# Side-chain edits in a minibinder against ActI

The binder covers a largely hydrophobic surface of the putative transcriptional activator ActI from Gammaproteobacteria, formed by several helices and neighboring loops. All structures and binding effects described here are computed predictions, with no experimental measurements behind them.

Target sequence: MKRLPPLPALHTFLITAQCCNFTRAGEQLHITQGAVSRQIAGLEEHLGYALFHRQARGLSLTEQGQALYPRIEQVFDLIGEGSSTPASAARRCKSKPRPACCAGCCPN

Starting binder: SIMDRIINAAKIIKKANLSSEEARELFEIALIIIIAYDPGDKELTKKYGQKLFDIAEKNKGKLSEEDLKKLEQIRKDFEKELN

In silico complex, binder last:
């Protein structure tokens, strides 16, 4: 089945959307920012549409990414075990709080 | 929307204290529907939606009558929007 991308890439998508920054997402995931970027690009290629706008200053979610994010977040919340970062816990990266440029930092 | 309905159904089904394998299957089915949903390609969503409700049927004895009623309503709404 080619419809389900690798679960690590979906988790990386959640963290990246919350951080709005590949470097900060990589710090939280304990991988390089290049690896984060490649996982996101692979996920977008798998889905056939972009999830992030890549701008000179950083990341923002596309309309498709904004629609997908809360759905993926809620589904990962069903598991509860594989991630210690439910929506309530993963508001900000540790290095610096920032307003959401994408999604997840705004109160729901 | 159909996405909200799938998530609600998955939350209700999870109340049934599924086995580890059924819980993983439920999670993967929900992800497939949400990720692969396309208004122009409803066959995949319909197939995996049926799989999701099959899990509910196998575990219906573990769900309250209120929860089963909610699942049946969600199932009807799901099929209506896919047809």
């Amino acid at each position: 089945m080619k419809r389900l991308p690798p679960l690590p890439a979906l988790h990386t998508f959640l963290i990246t959307a919350q951080c709005c920054n590949f470097t900060r997402a990589g710090e939280q995931l304990h991988i390089t920012q290049g690896a984060v970027s490649r996982q996101i690009a692979g996920l977008e290629e798998h889905l056939g549409y972009a999830l992030f706008h890549r701008q000179a200053r950083g990341l923002s979610l596309t309309e498709q990414g904004q629609a997908l994010y809360p759905r993926i977040e809620q589904v990962f919340d069903l598991i509860g075990e594989g991630s210690s970062t439910p929506a309530s816990a993963a508001r900000r990266c540790k290095s610096k709080p920032r307003p959401a440029c994408c999604a997840g930092c705004c109160p729901n | 929307s159909i996405m909200d309905r799938i998530i609600n159904a998955a939350k209700i089904i999870k109340k049934a204290n599924l086995s580890s394998e059924e819980a993983r299957e439920l999670f993967e089915i929900a992800l497939i529907i949400i990720i692969a949903y396309d208004p122009g390609d409803k066959e995949l969503t319909k197939k995996y939606g049926q799989k999701l409700f099959d899990i509910a049927e196998k575990n219906k004895g573990k769900l309250s009558e209120e929860d089963l009623k909610k699942l049946e309503q969600i199932r009807k709404d799901f099929e209506k929007e896919l047809n």

At the start, the binder's first helix lies along target Arg71, Gln74 and Leu78, while its second covers Leu4, Leu7, Leu10, Val75 and their neighbors. Each variant is made from the current lead, initially the starting binder, and compared with it. Edits always name binder residues and are carried forward only where stated.

## 1. Asp4Tyr and Glu28Phe

Binder Asp4, in helix 1, forms a salt bridge with target Arg71, and Glu28, in helix 2, rests against target Leu4. The variant ranks far lower, with no reliable binding pose. Losing the salt bridge or adding bulky rings could be responsible.

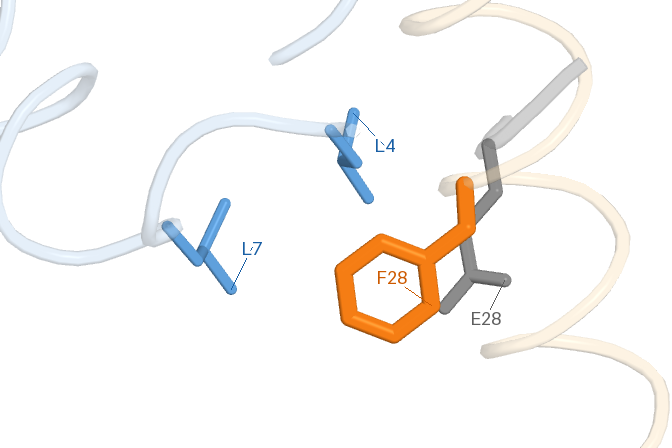
Glu28Phe near target Leu4 and Leu7, with the old side chain gray, the new one orange and target residues blue. Dashes in these pictures mark polar contacts in a single prediction; the text follows the consensus of the predictions, so the two can differ.

## 2. Asp38Glu

Asp38, late in helix 2, has no lasting target contact. The predicted effect is neutral. The longer glutamate reaches target Tyr49, but binder Ile35 loses target Leu10, perhaps cancelling the gain.

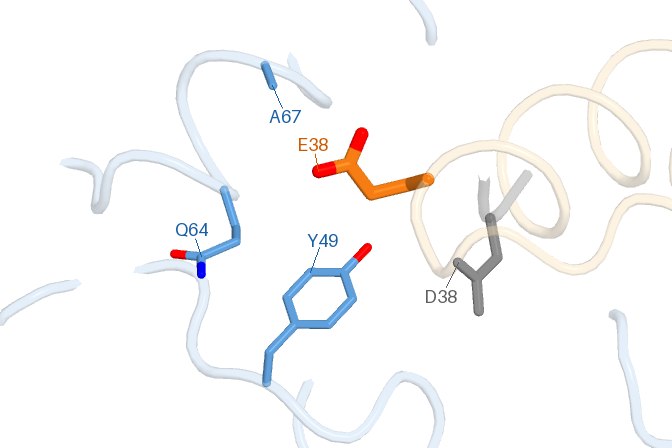
Asp38Glu near target Tyr49, Gln64 and Ala67, with the old binder laid onto the new pose.

## 3. Arg24Tyr

Arg24, early in helix 2, makes no consistent contact with the target. The ranking is essentially unchanged. The tyrosine meets target Leu7, a contact that apparently adds little.

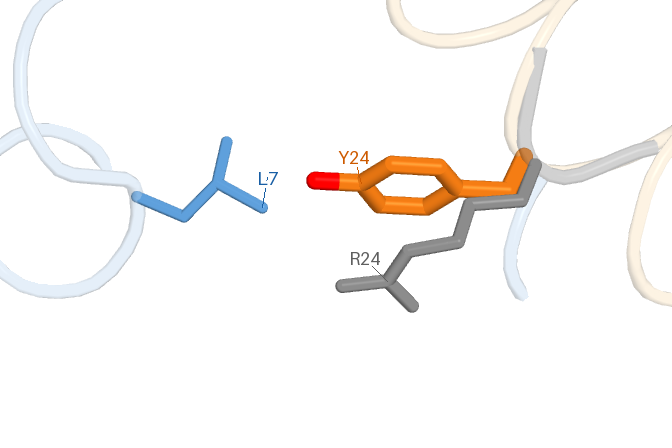
Arg24Tyr beside target Leu7.

## 4. Phe27Val, Ile35Val and Asp38Glu

In helix 2, Phe27 touches target Leu7, Val75, Phe76 and Ile79; Ile35 touches Pro5, Leu10 and Leu47; and Asp38 has no stable partner. This variant comes out ahead in the prediction and becomes the current lead.

The pose shifts: Val27 sits on target Val75, Leu78 and Ile79, Val35 keeps its partners, and Glu38 meets Tyr49. Binder Leu31 gains target Ile72 and Phe76, and binder Glu28 gains target Leu7. Smaller side chains may let the helix settle better. Asp38Glu was neutral alone, but no single edit can be credited.

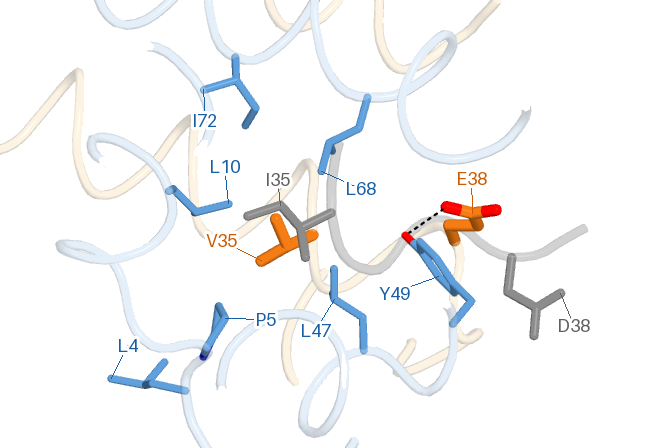
Ile35Val and Asp38Glu near target Pro5, Leu10, Leu47 and Tyr49.

## 5. Ile34Thr, Val35Phe and Leu44Tyr

Binder Ile34 lies against target Arg71, Val35 against Pro5, Leu10 and Leu47, and Leu44, in helix 3, against Leu4. The predicted effect is strongly negative, and no dependable pose emerges. Phenylalanine may crowd the site that valine fits, though the other edits could also contribute.

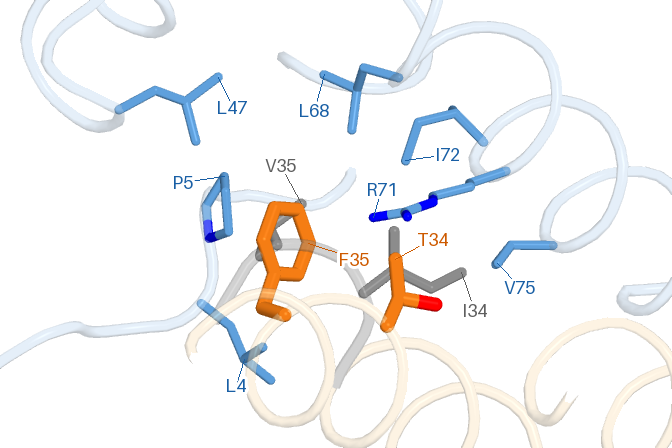
Val35Phe and Ile34Thr near target Pro5, Leu47 and Arg71.

## 6. Ile7Met and Leu31Tyr

Ile7, in helix 1, contacts target Arg71 and Gln74, while Leu31, midway along helix 2, nestles among Leu10, Ile72, Val75 and Phe76. The pair ranks much worse and leaves the pose uncertain. A large ring with a polar hydroxyl plausibly fits this hydrophobic pocket poorly, but neither edit is tested alone.

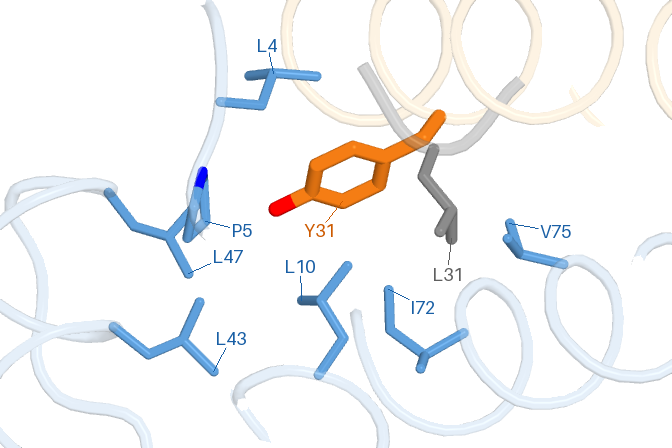
Leu31Tyr among target Leu10, Ile72 and Val75.

## 7. Glu28Asp and Lys60Arg

Binder Glu28 leans on target Leu7, whereas Lys60, in helix 3, has no regular target contact. The modelled interaction gets stronger, and both edits join the current lead. Asp28 still touches Leu7, Arg60 finds no partner, and both charges are conserved, so the contacts do not explain the gain.

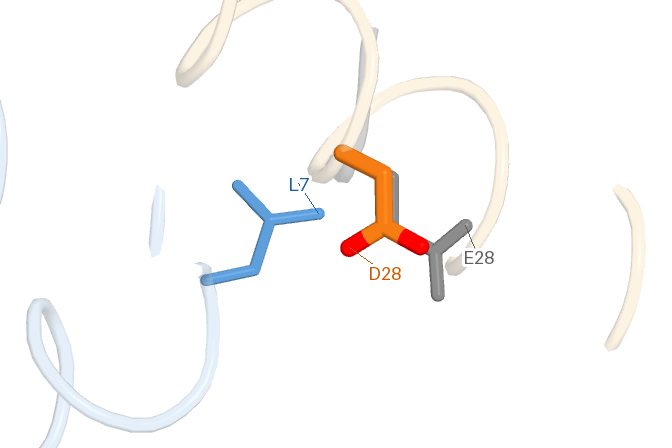
Glu28Asp beside target Leu7.

## 8. Ala23Arg

Ala23, near the start of helix 2, only grazes target Ile79. The variant comes out behind in the prediction. Arginine makes fuller contact with Ile79, but a long, charged side chain may be ill suited to this nonpolar edge.

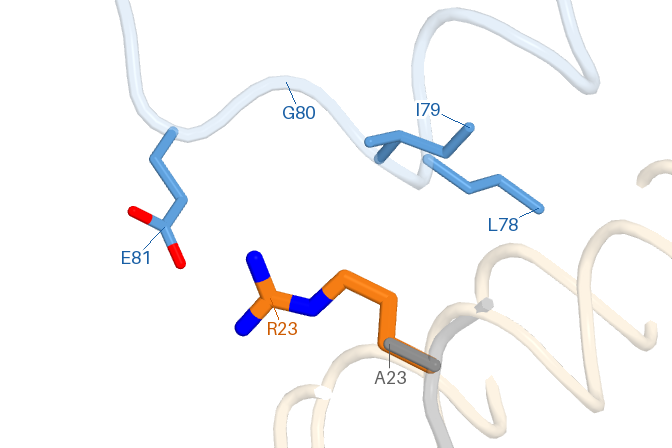
Ala23Arg near target Leu78 and Ile79.

## 9. Asp41Lys

Asp41, in the loop after helix 2, forms a salt bridge with target Arg3. With the charge reversed, the modelled interaction gets much weaker. Lys41 has no steady partner and the pose moves, separating binder Lys11, Val27 and Asp28 from target Gln74, Val75 and Leu7, respectively. A positive charge is probably unwelcome near the arginine.

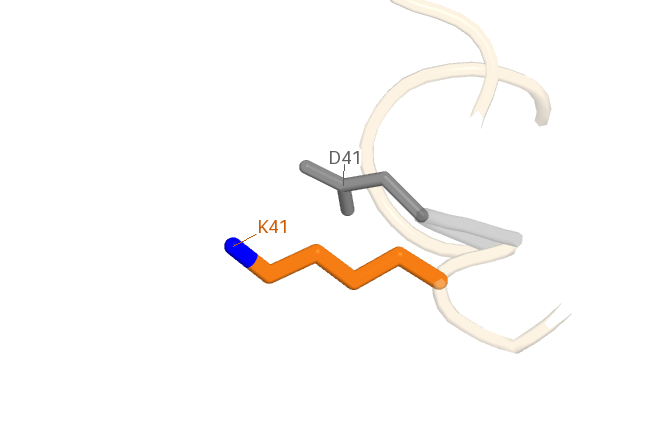
Asp41Lys, with the old binder laid onto the new pose and no target residue close enough to draw.

## 10. Ala23Trp

The small binder Ala23 sits at the fringe of target Ile79. Tryptophan here ranks far lower. It contacts target Leu78, while binder Lys14 and Val27 lose their packing on that residue and Lys11 loses its hydrogen bond to target Gln74. Together with the arginine result, this suggests little room for bulk.

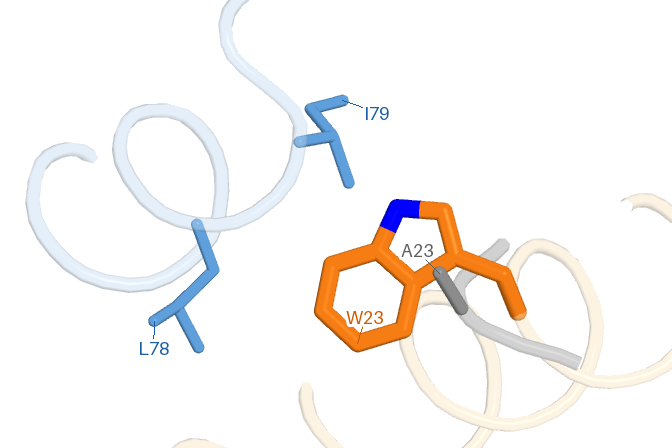
Ala23Trp near target Leu78 and Ile79.

## 11. Ile32Trp

Ile32, in helix 2, covers target Leu4, Pro5 and Leu7. The prediction puts this variant far behind. Tryptophan touches target Arg3 and Leu4, and the pose shifts. Despite new contacts with Leu4 and Tyr49, binder Ile7, Lys11 and Val27 lose target Arg71, Gln74 and Val75, respectively. The ring seems to lever the binder out of position.

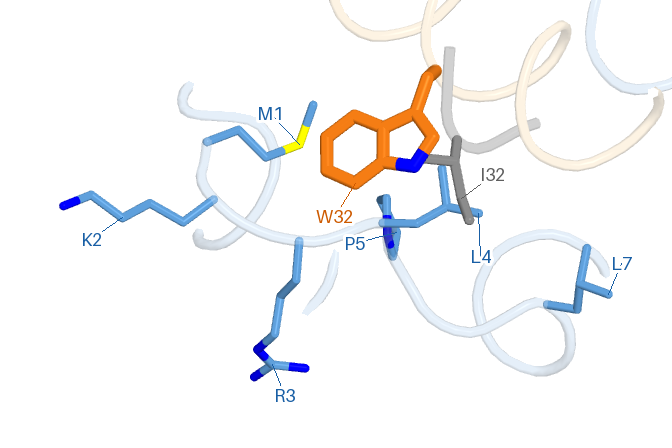
Ile32Trp near target Arg3, Leu4, Pro5 and Leu7.

## 12. Leu31Ala

Binder Leu31 now contacts target Leu7, Leu10, Ile72, Val75 and Phe76. Shortening it has a large negative predicted effect. Alanine merely brushes Leu7, Leu10 and Val75, probably leaving a hydrophobic cavity. Binder Leu44 gains target Leu4, but Ile34 loses target Arg71 and Glu38 loses its hydrogen bond to target Tyr49.

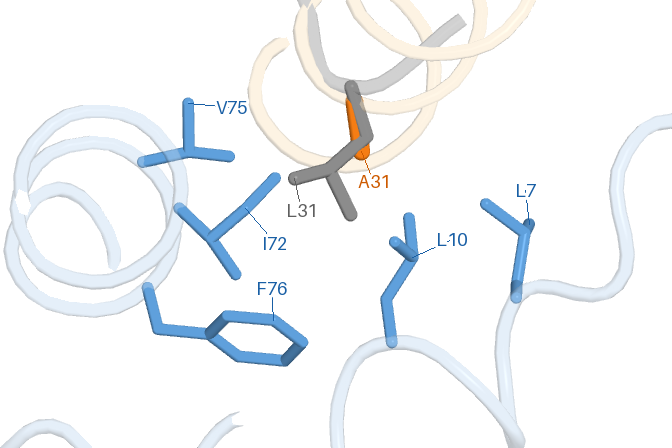
Leu31Ala among target Leu7, Leu10, Ile72, Val75 and Phe76.

## 13. Met3Arg and Asp28Asn

Met3, in helix 1, lies along target Arg71, and Asp28 touches target Leu7. The modelled interaction weakens sharply. The new arginine brings a like charge close to Arg71, Asn28 hardly reaches Leu7, and hydrogen bonds to target Gln74 and Tyr49 disappear. Repulsion is a likely factor, although the edits are not separated.

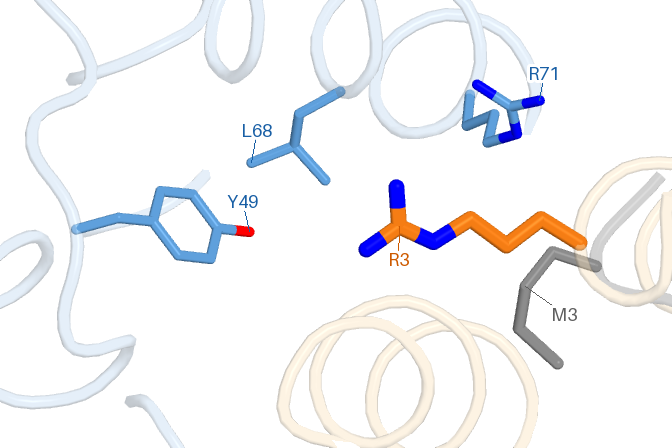
Met3Arg near target Tyr49, Leu68 and Arg71.

## 14. Pro39Ile

Pro39, at the end of helix 2, makes only glancing contact with target Leu47. The variant ranks higher and becomes the current lead. Isoleucine packs against target His46 and Leu47, and binder Leu44 gains target Leu4, although Val35 gives up Leu47. The branched hydrophobic side chain probably covers this end of the site better.

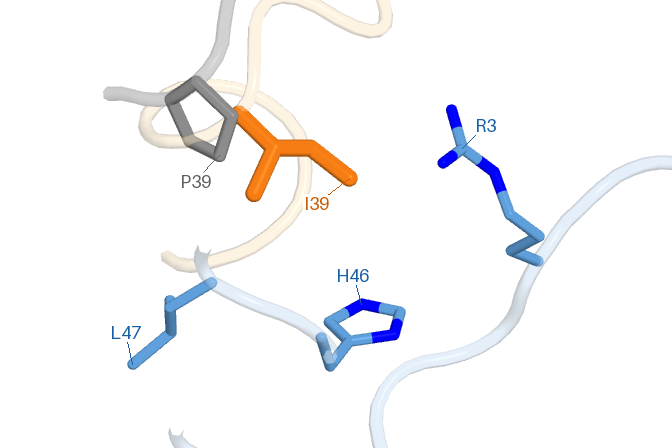
Pro39Ile near target Arg3, His46 and Leu47.

## 15. Arg24Asn and Leu26Ile

In helix 2, Arg24 and Leu26 lightly touch target Ile79 and Leu78, respectively. The predicted effect is negative. Neither replacement holds a contact, and binder Val27 loses Leu78. These peripheral residues may help seat the helix.

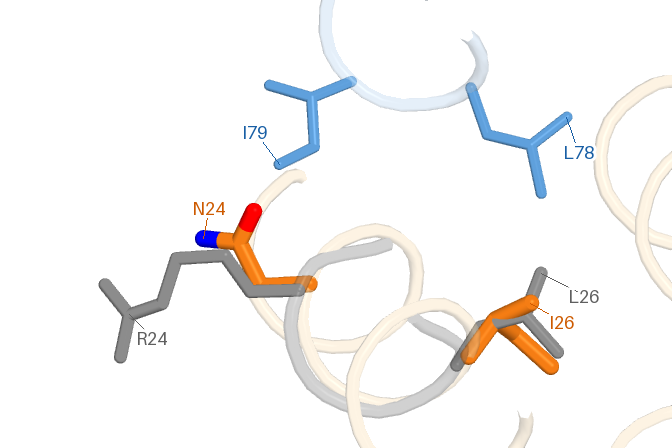
Arg24Asn and Leu26Ile near target Leu78 and Ile79.

## 16. Val27Ala, Asp28Gly and Glu38Phe

Binder Val27 contacts target Val75, Leu78 and Ile79, Asp28 contacts Leu7, and Glu38 both packs against and hydrogen-bonds to Tyr49. The combination ranks far worse.

Ala27 retains only Ile79, and Gly28 scarcely meets Leu7. Phe38 touches target Tyr49, Gln64 and Leu68 but cannot form the hydrogen bond, and binder Ile39 loses target His46. Thinner packing, the missing bond and glycine's tendency to destabilize helices could all contribute.

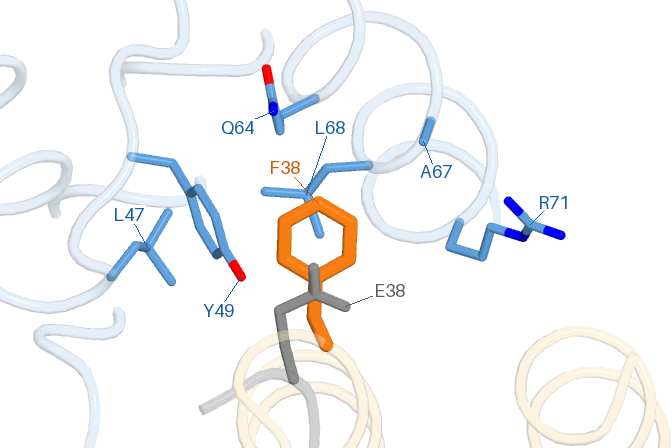
Glu38Phe near target Tyr49, Gln64 and Leu68.

## 17. Lys14Leu and Leu44Tyr

Lys14, in helix 1, lies on target Leu78 and hydrogen-bonds to its backbone, while Leu44 touches target Leu4. This variant comes out behind in the prediction.

Both replacements keep their packing partners, Tyr44 adds a hydrogen bond to the backbone of target Lys2, and binder Ile7 gains target Val75. However, Leu14 cannot make the lysine's bond, Lys11 loses its bond to target Gln74, and Val27 loses Leu78. These losses may outweigh the gains.

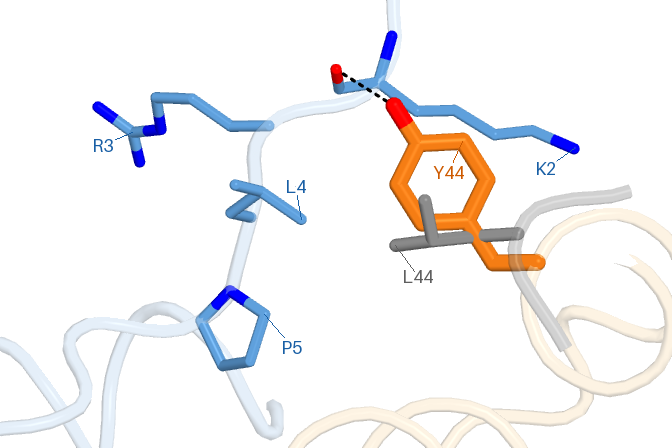
Leu44Tyr near target Lys2, Arg3, Leu4 and Pro5.

## The final design

Variant 14 is the best overall, carrying Phe27Val, Glu28Asp, Ile35Val, Asp38Glu, Pro39Ile and Lys60Arg. It ranks far above the starting binder, and its interface is predicted with confidence.

Final binder: SIMDRIINAAKIIKKANLSSEEARELVDIALIIIVAYEIGDKELTKKYGQKLFDIAEKNRGKLSEEDLKKLEQIRKDFEKELN

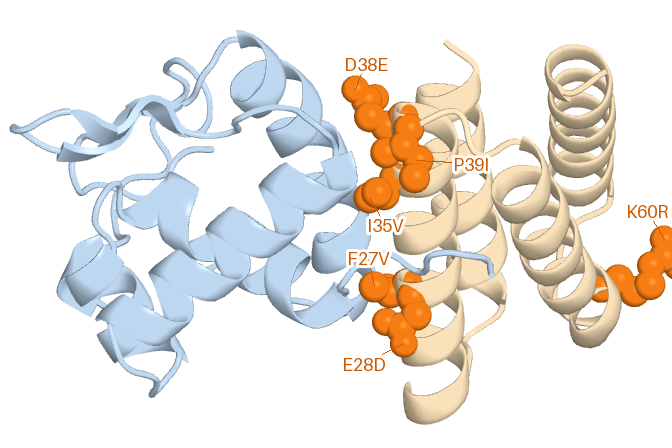
The final complex, with the target pale blue, the binder pale orange and side chains that differ from the start as orange spheres.

## What this target wants from a binder

The predictions favor medium-sized aliphatic side chains along helix 2: Leu31 in the pocket between target Leu10 and Phe76, Ile32 over target Leu4, Pro5 and Leu7, and Ile39 against target His46 and Leu47. Valines at binder positions 27 and 35 and aspartate at 28 are also favored, though only as parts of combined edits.

Around this core, the best-ranked design pairs binder Asp4 with target Arg71, Lys11 with Gln74, Lys14 with the Leu78 backbone, and Glu38 with Tyr49. Binder Asp41 is preferred over lysine, even though its salt bridge is not among the final contacts.

The predictions argue against bulk at binder positions 23 and 32, shrinking Leu31 to alanine, and positive charge near target Arg3. Combined edits also caution against aromatic rings at binder positions 31 and 35 and positive charge near target Arg71. A new contact seldom helps when it displaces existing ones.